# Reading the Tyr53 Site of a DUF1844 Protein

Tyr53 is the one aromatic residue on the face of the target where this binder sits. The target is a DUF1844 domain-containing protein from Pirellulaceae. Around Tyr53 lie a greasy surface (Met47, Met63, Val107), a proline edge (Pro41, Pro42) and an acidic patch (Asp97, Glu99, Glu100, Glu106). Every structure and outcome here is computed, not measured.

Target sequence: MSEPNNEPELVVDNDWKSQVEKEKTAPAESPDADDPTASLPPASLAMLISTFYSQAMMALGVMANPSTNEKSTDLMMAKHFIDTLEMLQEKTKGNTDDEEDKMFDEVLHLLRMAYVGAKKG

The binder is a 90-residue minibinder. In the starting design, helices 1 and 2 do most of the work: Met16, Leu29 and Leu33 pack against target Tyr53, while Lys36 forms salt bridges with Asp97 and Glu99.

Starting design: SLSRYLRYLLRYFRAMFRALRDAGEPFRLALRLFVKIVRDFAEASDDDDEEVEEILEAFEAIEERADESGGEDDEELFEKIFDYLDDALD

In silico complex, binder last:
Amino acid sequence: MSEPNNEPELVVDNDWKSQVEKEKTAPAESPDADDPTASLPPASLAMLISTFYSQAMMALGVMANPSTNEKSTDLMMAKHFIDTLEMLQEKTKGNTDDEEDKMFDEVLHLLRMAYVGAKKG
Amino acid sequence: SLSRYLRYLLRYFRAMFRALRDAGEPFRLALRLFVKIVRDFAEASDDDDEEVEEILEAFEAIEERADESGGEDDEELFEKIFDYLDDALD
């Protein structure tokens, strides 16, 4: 696979991405402010899934919020994070690899079971 | 540069693993997420990132053992996870 002439991706949104790349030195206080690629991973669905997983676990009272070091239980927010993951799974269908598919299924299964358990008290 | 982001990622997951251990919850899902993120990072980087490769190898071994043991080794594997993360974040 190769795209030597045009970008493999459509560049319709390249204005904001071009601005972001121009602002790679935005954290000018960073020791490697001019290191464009070695300092950042690619965007990943796994990291997004991890984020919603941890948010749901915090809302279920299982994890403390790392910013506050406090546990809290908010089942309405927990359900919201689970519903959001379900929406993401559906919206990304057909554009995920086998590991991402399995991660969606496993995260959602675990969170649904924990949610049911938390409702029973 | 890379170790800075990697350090942030390690701190994020260390907090998650710690919370799971404190709650008595299985860590295997968080471990799979972590390994996937690190693997994707390693594939996007050239082969010259020794820190990413070392982390990936260590946690892939832990992941494989967790899968094989079916949860029987979880206390030992948590200890390995924390020992590694604490050492790497030193």

Each round edits the running best, which changes only when an edit is carried forward.

## Helix 4 and the Tyr53 surface

What happens in round 1 with lysine in place of Tyr84, on helix 4?

Result: the edit is predicted to diminish binding, and the running best stays. Tyr84 has no steady contact with the target, and the model finds no reliable pose for the variant. The loss may come from within the binder, where a charged chain replaces an aromatic one.

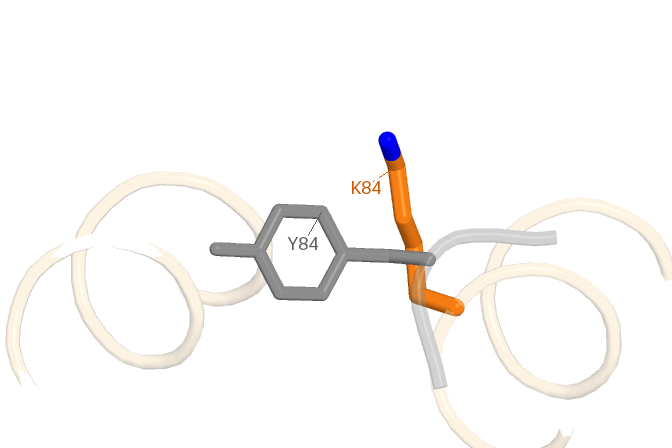
Tyr84 (gray) and its lysine replacement (orange), with no target residue (blue) close enough to be drawn. The close-ups each come from a single predicted structure, whose polar contacts are dashed; some don't hold up in repeat predictions, and the text doesn't count them.

What if round 2 puts tryptophan in place of Tyr12, tyrosine in place of Phe13 and asparagine in place of Leu33?

Result: together these edits are predicted to diminish binding, so they are dropped. Tyr12 packs on Met47 and hydrogen-bonds to Ser54 and the backbone of Ser50; Leu33 packs on Ile49, Ser50, Tyr53 and Met103. With no dependable pose, the new contacts are unknown. Polar asparagine probably suits Leu33's greasy surroundings poorly, but the three edits can't be separated.

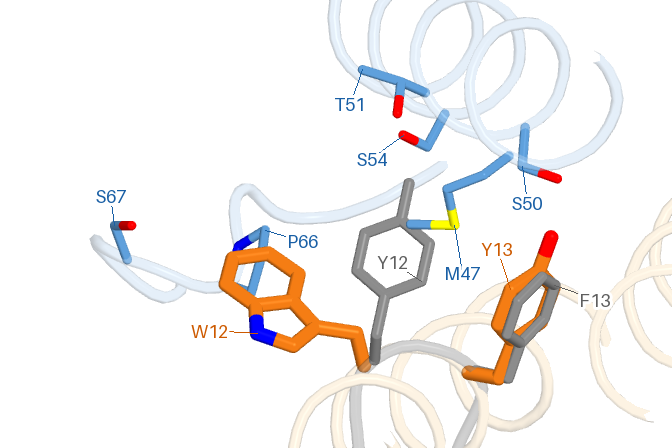
Tryptophan in place of Tyr12 and tyrosine in place of Phe13, laid onto the earlier pose near target Met47, Ser50, Thr51, Ser54, Pro66 and Ser67.

Can helix 2 take a large ring, with tyrosine in place of Ala30 in round 3?

Result: this edit, too, is predicted to diminish binding, and the running best is unchanged. Ala30 only grazes target Tyr53. The variant has no trustworthy pose, but a much bulkier side chain may crowd this close-fitting spot.

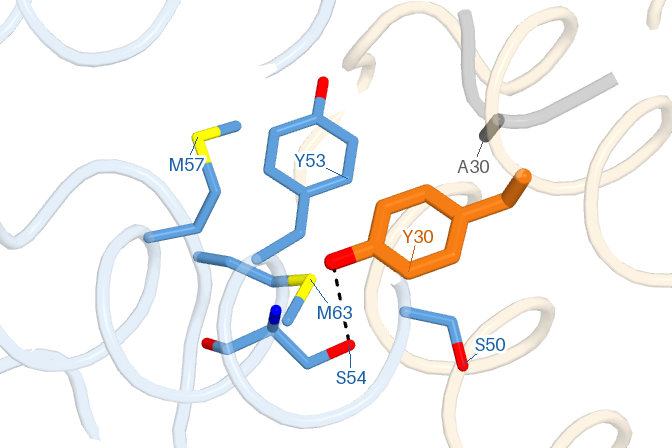
Tyrosine in place of Ala30, near target Ser50, Tyr53, Ser54, Met57 and Met63.

## The binder's first residues and the Met63 edge

Does the chain's very start matter, with lysine in place of Ser1 in round 4?

Result: predicted binding stays about the same, and the edit is not kept. Ser1, in a loop, has no steady target contact, which fits the small effect. The lysine's own placement is uncertain.

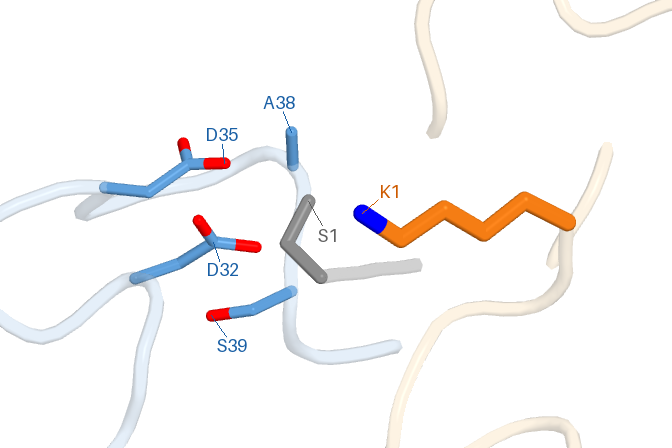
Lysine in place of Ser1, laid onto the earlier pose near target Asp32, Asp35, Ala38 and Ser39.

What does round 5 do with valine in place of Leu2, tyrosine in place of Phe13 and lysine in place of Ala19?

Result: predicted binding is again level, and the running best remains. Tyr13 gains a hydrogen bond to target Ser50, and Lys19 keeps Met63 while adding Ala64. Binder Pro26 also gains contacts with Tyr53, Met57 and Leu110, but Tyr12 loses its hydrogen bond to the backbone of Ser50. Gains and losses may roughly cancel.

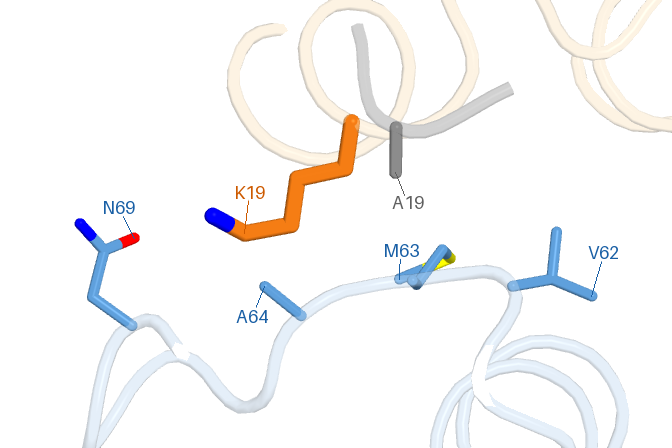
Lysine in place of Ala19, near target Val62, Met63, Ala64 and Asn69.

How does round 6 fare with isoleucine in place of Leu2, arginine in place of Glu25 and aspartate in place of Ile37?

Result: the set is predicted to diminish binding and is set aside. Ile37, on helix 2, packs on target Ala46 and Met47, while Glu25, in the loop between the helices, only brushes Val62. No pose is reliable enough to show what replaces them. A charge at position 37 probably fits that nonpolar surface badly, though no single edit can be blamed.

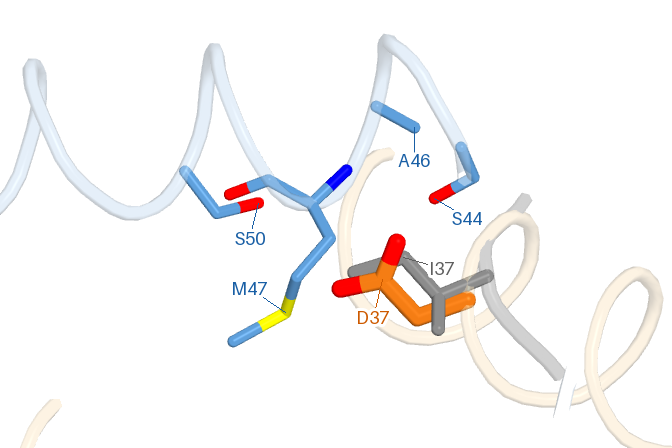
Aspartate in place of Ile37, laid onto the earlier pose near target Ser44, Ala46, Met47 and Ser50.

## The acidic patch and the middle of helix 1

What follows in round 7 from lysine in place of Tyr5, phenylalanine in place of Tyr12 and arginine in place of Lys36?

Result: the trio is predicted to boost binding by a large margin and becomes the running best. Arg36 keeps the salt bridges with Asp97 and Glu99 and adds one with Glu100. Phe12 gives up Tyr12's hydrogen bonds but packs on Met47, Ser50, Thr51 and Ser54. Lys5 packs on Pro42 instead of Pro41. Arginine's broad positive charge plausibly suits the acidic cluster, but the edits' shares remain unknown.

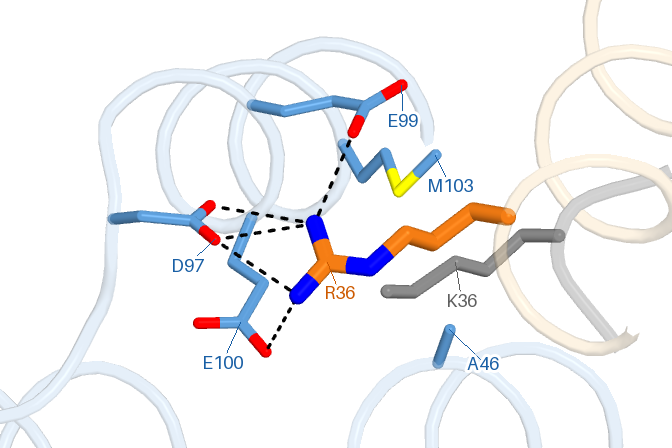
Arginine in place of Lys36, near target Ala46, Asp97, Glu99, Glu100 and Met103.

Is Phe17, on helix 1, replaceable by leucine in round 8?

Result: the edit is predicted to diminish binding severely, so Phe17 stays. Neither side chain has a steady target contact, yet Phe12 loses Thr51 and Ser54, and Phe13 loses Ser50. The smaller leucine may support the neighboring residues less well.

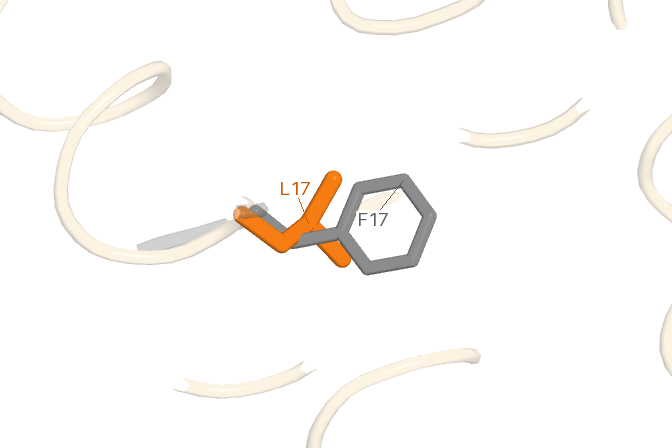
Leucine in place of Phe17, with no target residue close enough to be drawn.

What about asparagine in place of Arg4, methionine in place of Phe12 and valine in place of Ala19 in round 9?

Result: a steep drop in binding is predicted, and all three edits are rejected. Phe12 packs on Met47, Ser50, Thr51 and Ser54, Ala19 packs on Met63, and Arg4 lies loosely along Ala33, Ala38, Ser39 and Leu40. The variant's pose is too uncertain to read. Losing the aromatic ring at position 12 may contribute, but the round doesn't isolate it.

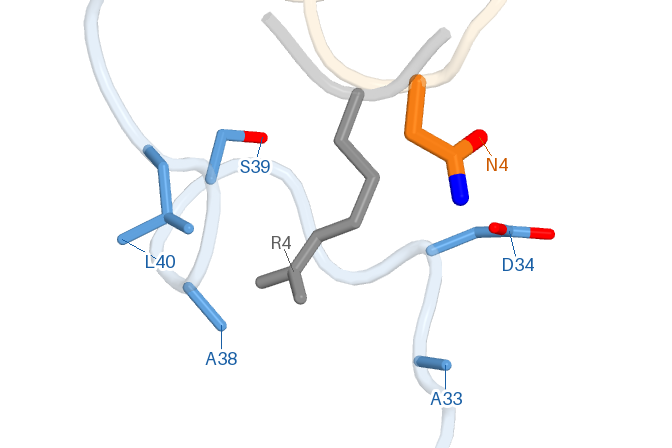
Asparagine in place of Arg4, laid onto the earlier pose near target Ala33, Asp34, Ala38, Ser39 and Leu40.

## Helix 2 and the loop before it

Does a slightly smaller side chain work in round 10, with valine in place of Ile37?

Result: yes, the edit is predicted to boost binding, and it joins the running best. Val37 still packs on Ala46 and Met47. Elsewhere, Met16 loses Ser54 and Leu33 loses Tyr53, so the contacts don't explain the gain.

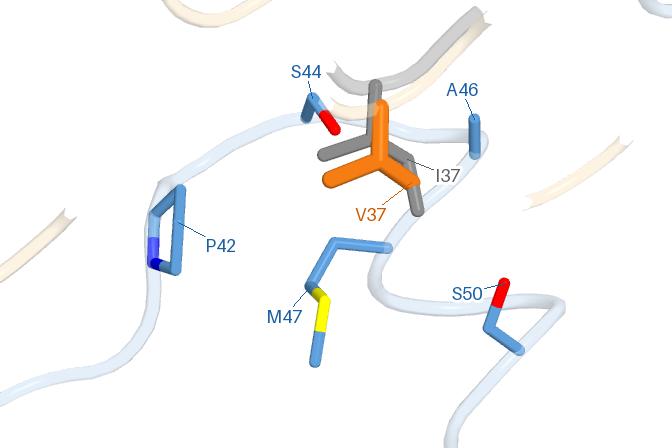
Valine in place of Ile37, near target Pro42, Ser44, Ala46, Met47 and Ser50.

Would round 11 profit from leucine in place of Glu25, in the loop?

Result: no, it is predicted to diminish binding drastically, and Glu25 is retained. Glu25 packs on target Val62; Leu25 instead packs on Tyr53 and hydrogen-bonds to it through its own backbone. The whole pose shifts, and Tyr8 loses Leu40, Pro41 and Met47. The greasier side chain may favor this different, poorer placement.

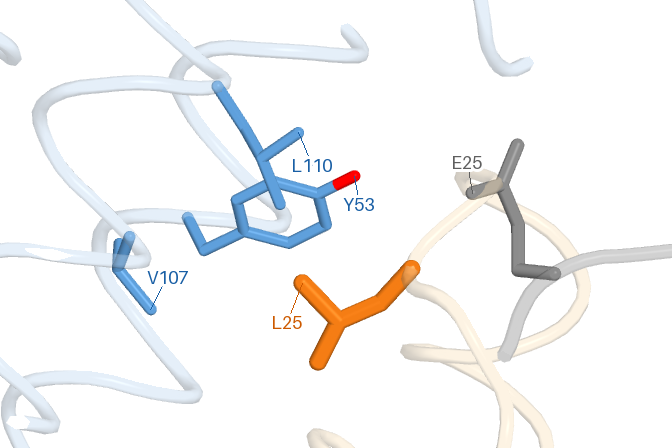
Leucine in place of Glu25, with the old binder laid onto the new pose near target Tyr53, Val107 and Leu110.

What does trimming Leu29 to valine do in round 12?

Result: predicted binding hardly moves, and leucine is kept. Leu29 packs on Tyr53, Glu106 and Val107, whereas Val29 packs on Glu106 and Leu110. Both are nonpolar, which may be why the swap is tolerated.

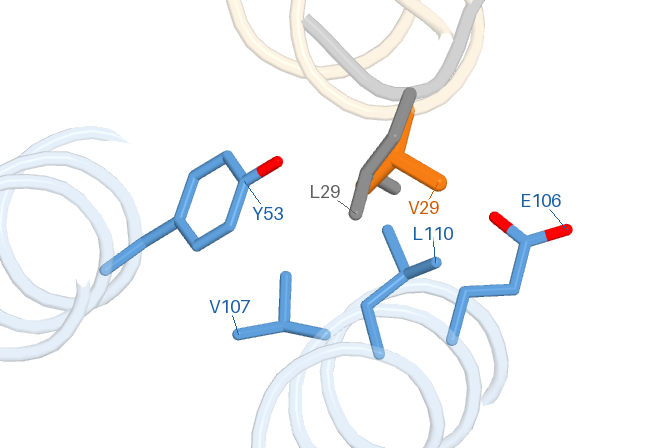
Valine in place of Leu29, near target Tyr53, Glu106, Val107 and Leu110.

## Helix 1 along its length

Round 13 combines isoleucine in place of Met16, valine in place of Leu20 and valine in place of Leu29; does the surface accept them?

Result: the combination is predicted to diminish binding heavily and is discarded. Met16 trades Ser50 and Tyr53 for Ser54 and Met63, position 20 loses its packing on Met63, and the pose shifts. Since valine at 29 is about neutral alone, the changed shapes at 16 and 20 are the likelier cause, singly or together.

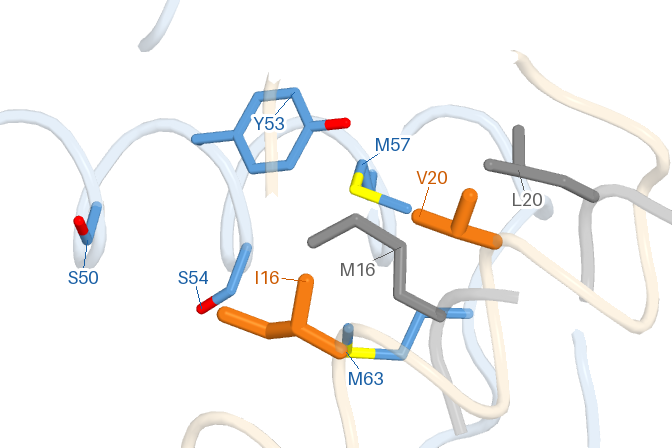
Isoleucine in place of Met16 and valine in place of Leu20, near target Ser50, Tyr53, Ser54, Met57 and Met63.

And round 14, with tryptophan in place of Tyr8, isoleucine in place of Leu9 and tyrosine in place of Phe12?

Result: the predicted strength is about equal, and the running best holds. Trp8 keeps much of Tyr8's packing and hydrogen-bonds to the backbone of Ser39; Ile9 stays on Pro42. Tyr12 regains hydrogen bonds to Ser54 and the backbone of Ser50 but no longer packs on those two residues. Aromatic side chains remain at 8 and 12, which may explain the tolerance.

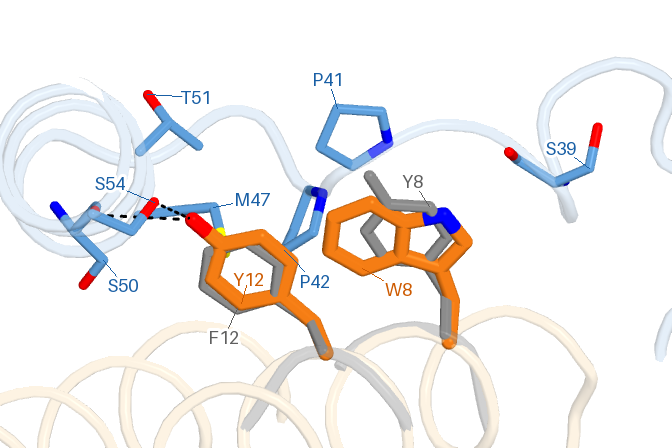
Tryptophan in place of Tyr8 and tyrosine in place of Phe12, with the old binder laid onto the new pose near target Ser39, Pro41, Pro42, Met47, Ser50, Thr51 and Ser54.

## The ends of the two helices

Is Arg4 needed, or does methionine serve in round 15?

Result: there is next to no predicted change, and arginine stays. Met4 loses the hydrogen bond to the backbone of Ala33 and only skims Ala38 and Ser39. Lys5 and Leu9 gain packing on Pro41, which may compensate.

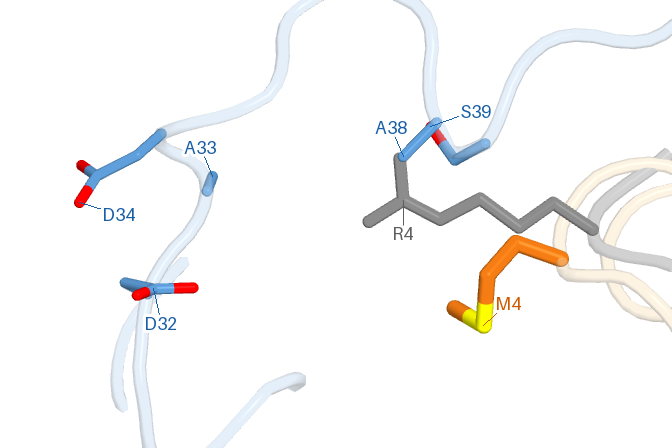
Methionine in place of Arg4, near target Asp32, Ala33, Asp34, Ala38 and Ser39.

What comes of tyrosine in place of Lys5, glutamate in place of Arg11 and leucine in place of Phe12 in round 16?

Result: the trio is predicted to diminish binding profoundly and goes no further. Tyr5 packs on Leu40 and Pro41, but Leu12 merely skims Met47 and Ser54, and the pose shifts. Position 11 has no steady target contact either way. Leucine's lack of an aromatic ring may matter, though the edits came together.

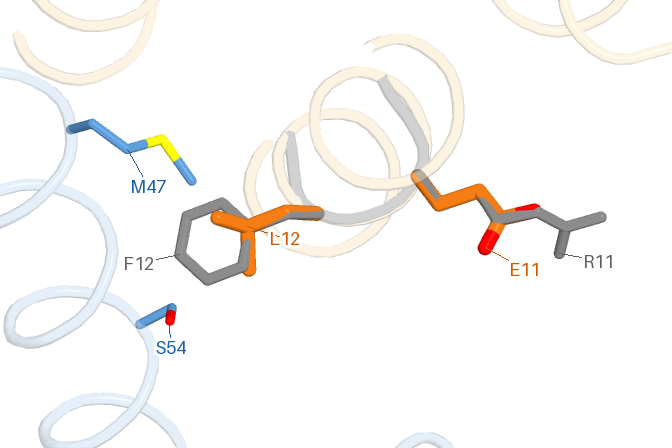
Leucine in place of Phe12 and glutamate in place of Arg11, with the old binder laid onto the new pose near target Met47 and Ser54.

How does round 17 turn out with glutamate in place of Arg4, lysine in place of Arg7 and histidine in place of Asp40?

Result: a very large loss of binding is predicted, and the running best stands. Arg4 hydrogen-bonds to the backbone of Ala33, Arg7 has no steady target contact, and Asp40 packs on Ser44 despite lying near like-charged Glu100. Without a credible pose, the contacts can't explain the loss.

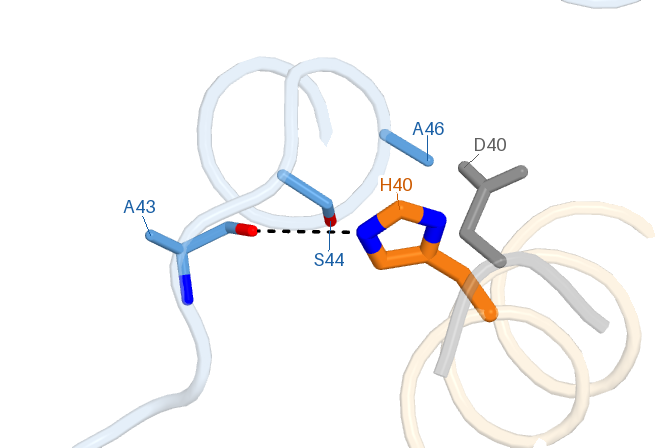
Histidine in place of Asp40, near target Ala43, Ser44 and Ala46.

The overall best is therefore the round 10 design, predicted to bind far better than the start. It carries Lys5, Phe12, Arg36 and Val37.

Final design: SLSRKLRYLLRFFRAMFRALRDAGEPFRLALRLFVRVVRDFAEASDDDDEEVEEILEAFEAIEERADESGGEDDEELFEKIFDYLDDALD

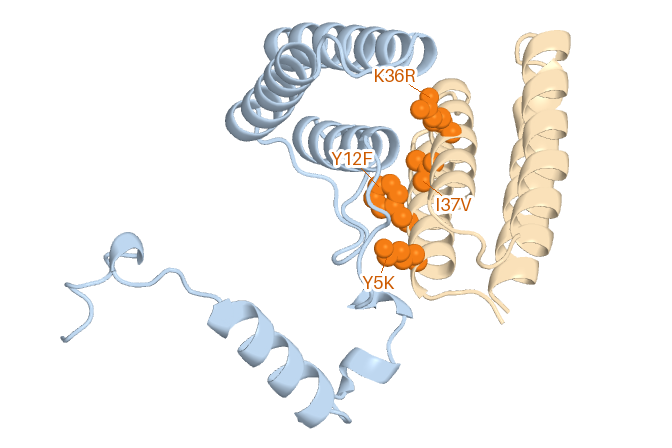
The whole final complex, with the target in pale blue, the binder in pale orange and the side chains that differ from the start as orange spheres.

## What this target wants from a binder

The predictions favor positive charge facing the acidic patch: Arg36 reaches Asp97, Glu99 and Glu100, with Arg32 on Glu106 and Arg39 on Glu99. Arginine at 36 arrived with two other edits, so its own share is unproven.

They also favor an aromatic side chain at position 12, over Met47 and Ser50. Phenylalanine and tyrosine both appear in strong designs, while tryptophan, methionine and leucine appear only in losing combinations.

Near Tyr53 and Met63, Met16 and Leu20 look worth keeping, and position 29 accepts leucine or valine. At 37, against Ala46 and Met47, valine is favored over isoleucine, and aspartate appears only in a losing set.

The clearest cautions come from single edits: avoid tyrosine at 30, leucine at 25, leucine at 17 and lysine at 84. The last two positions lack steady target contact, a reminder that residues away from the interface can still matter.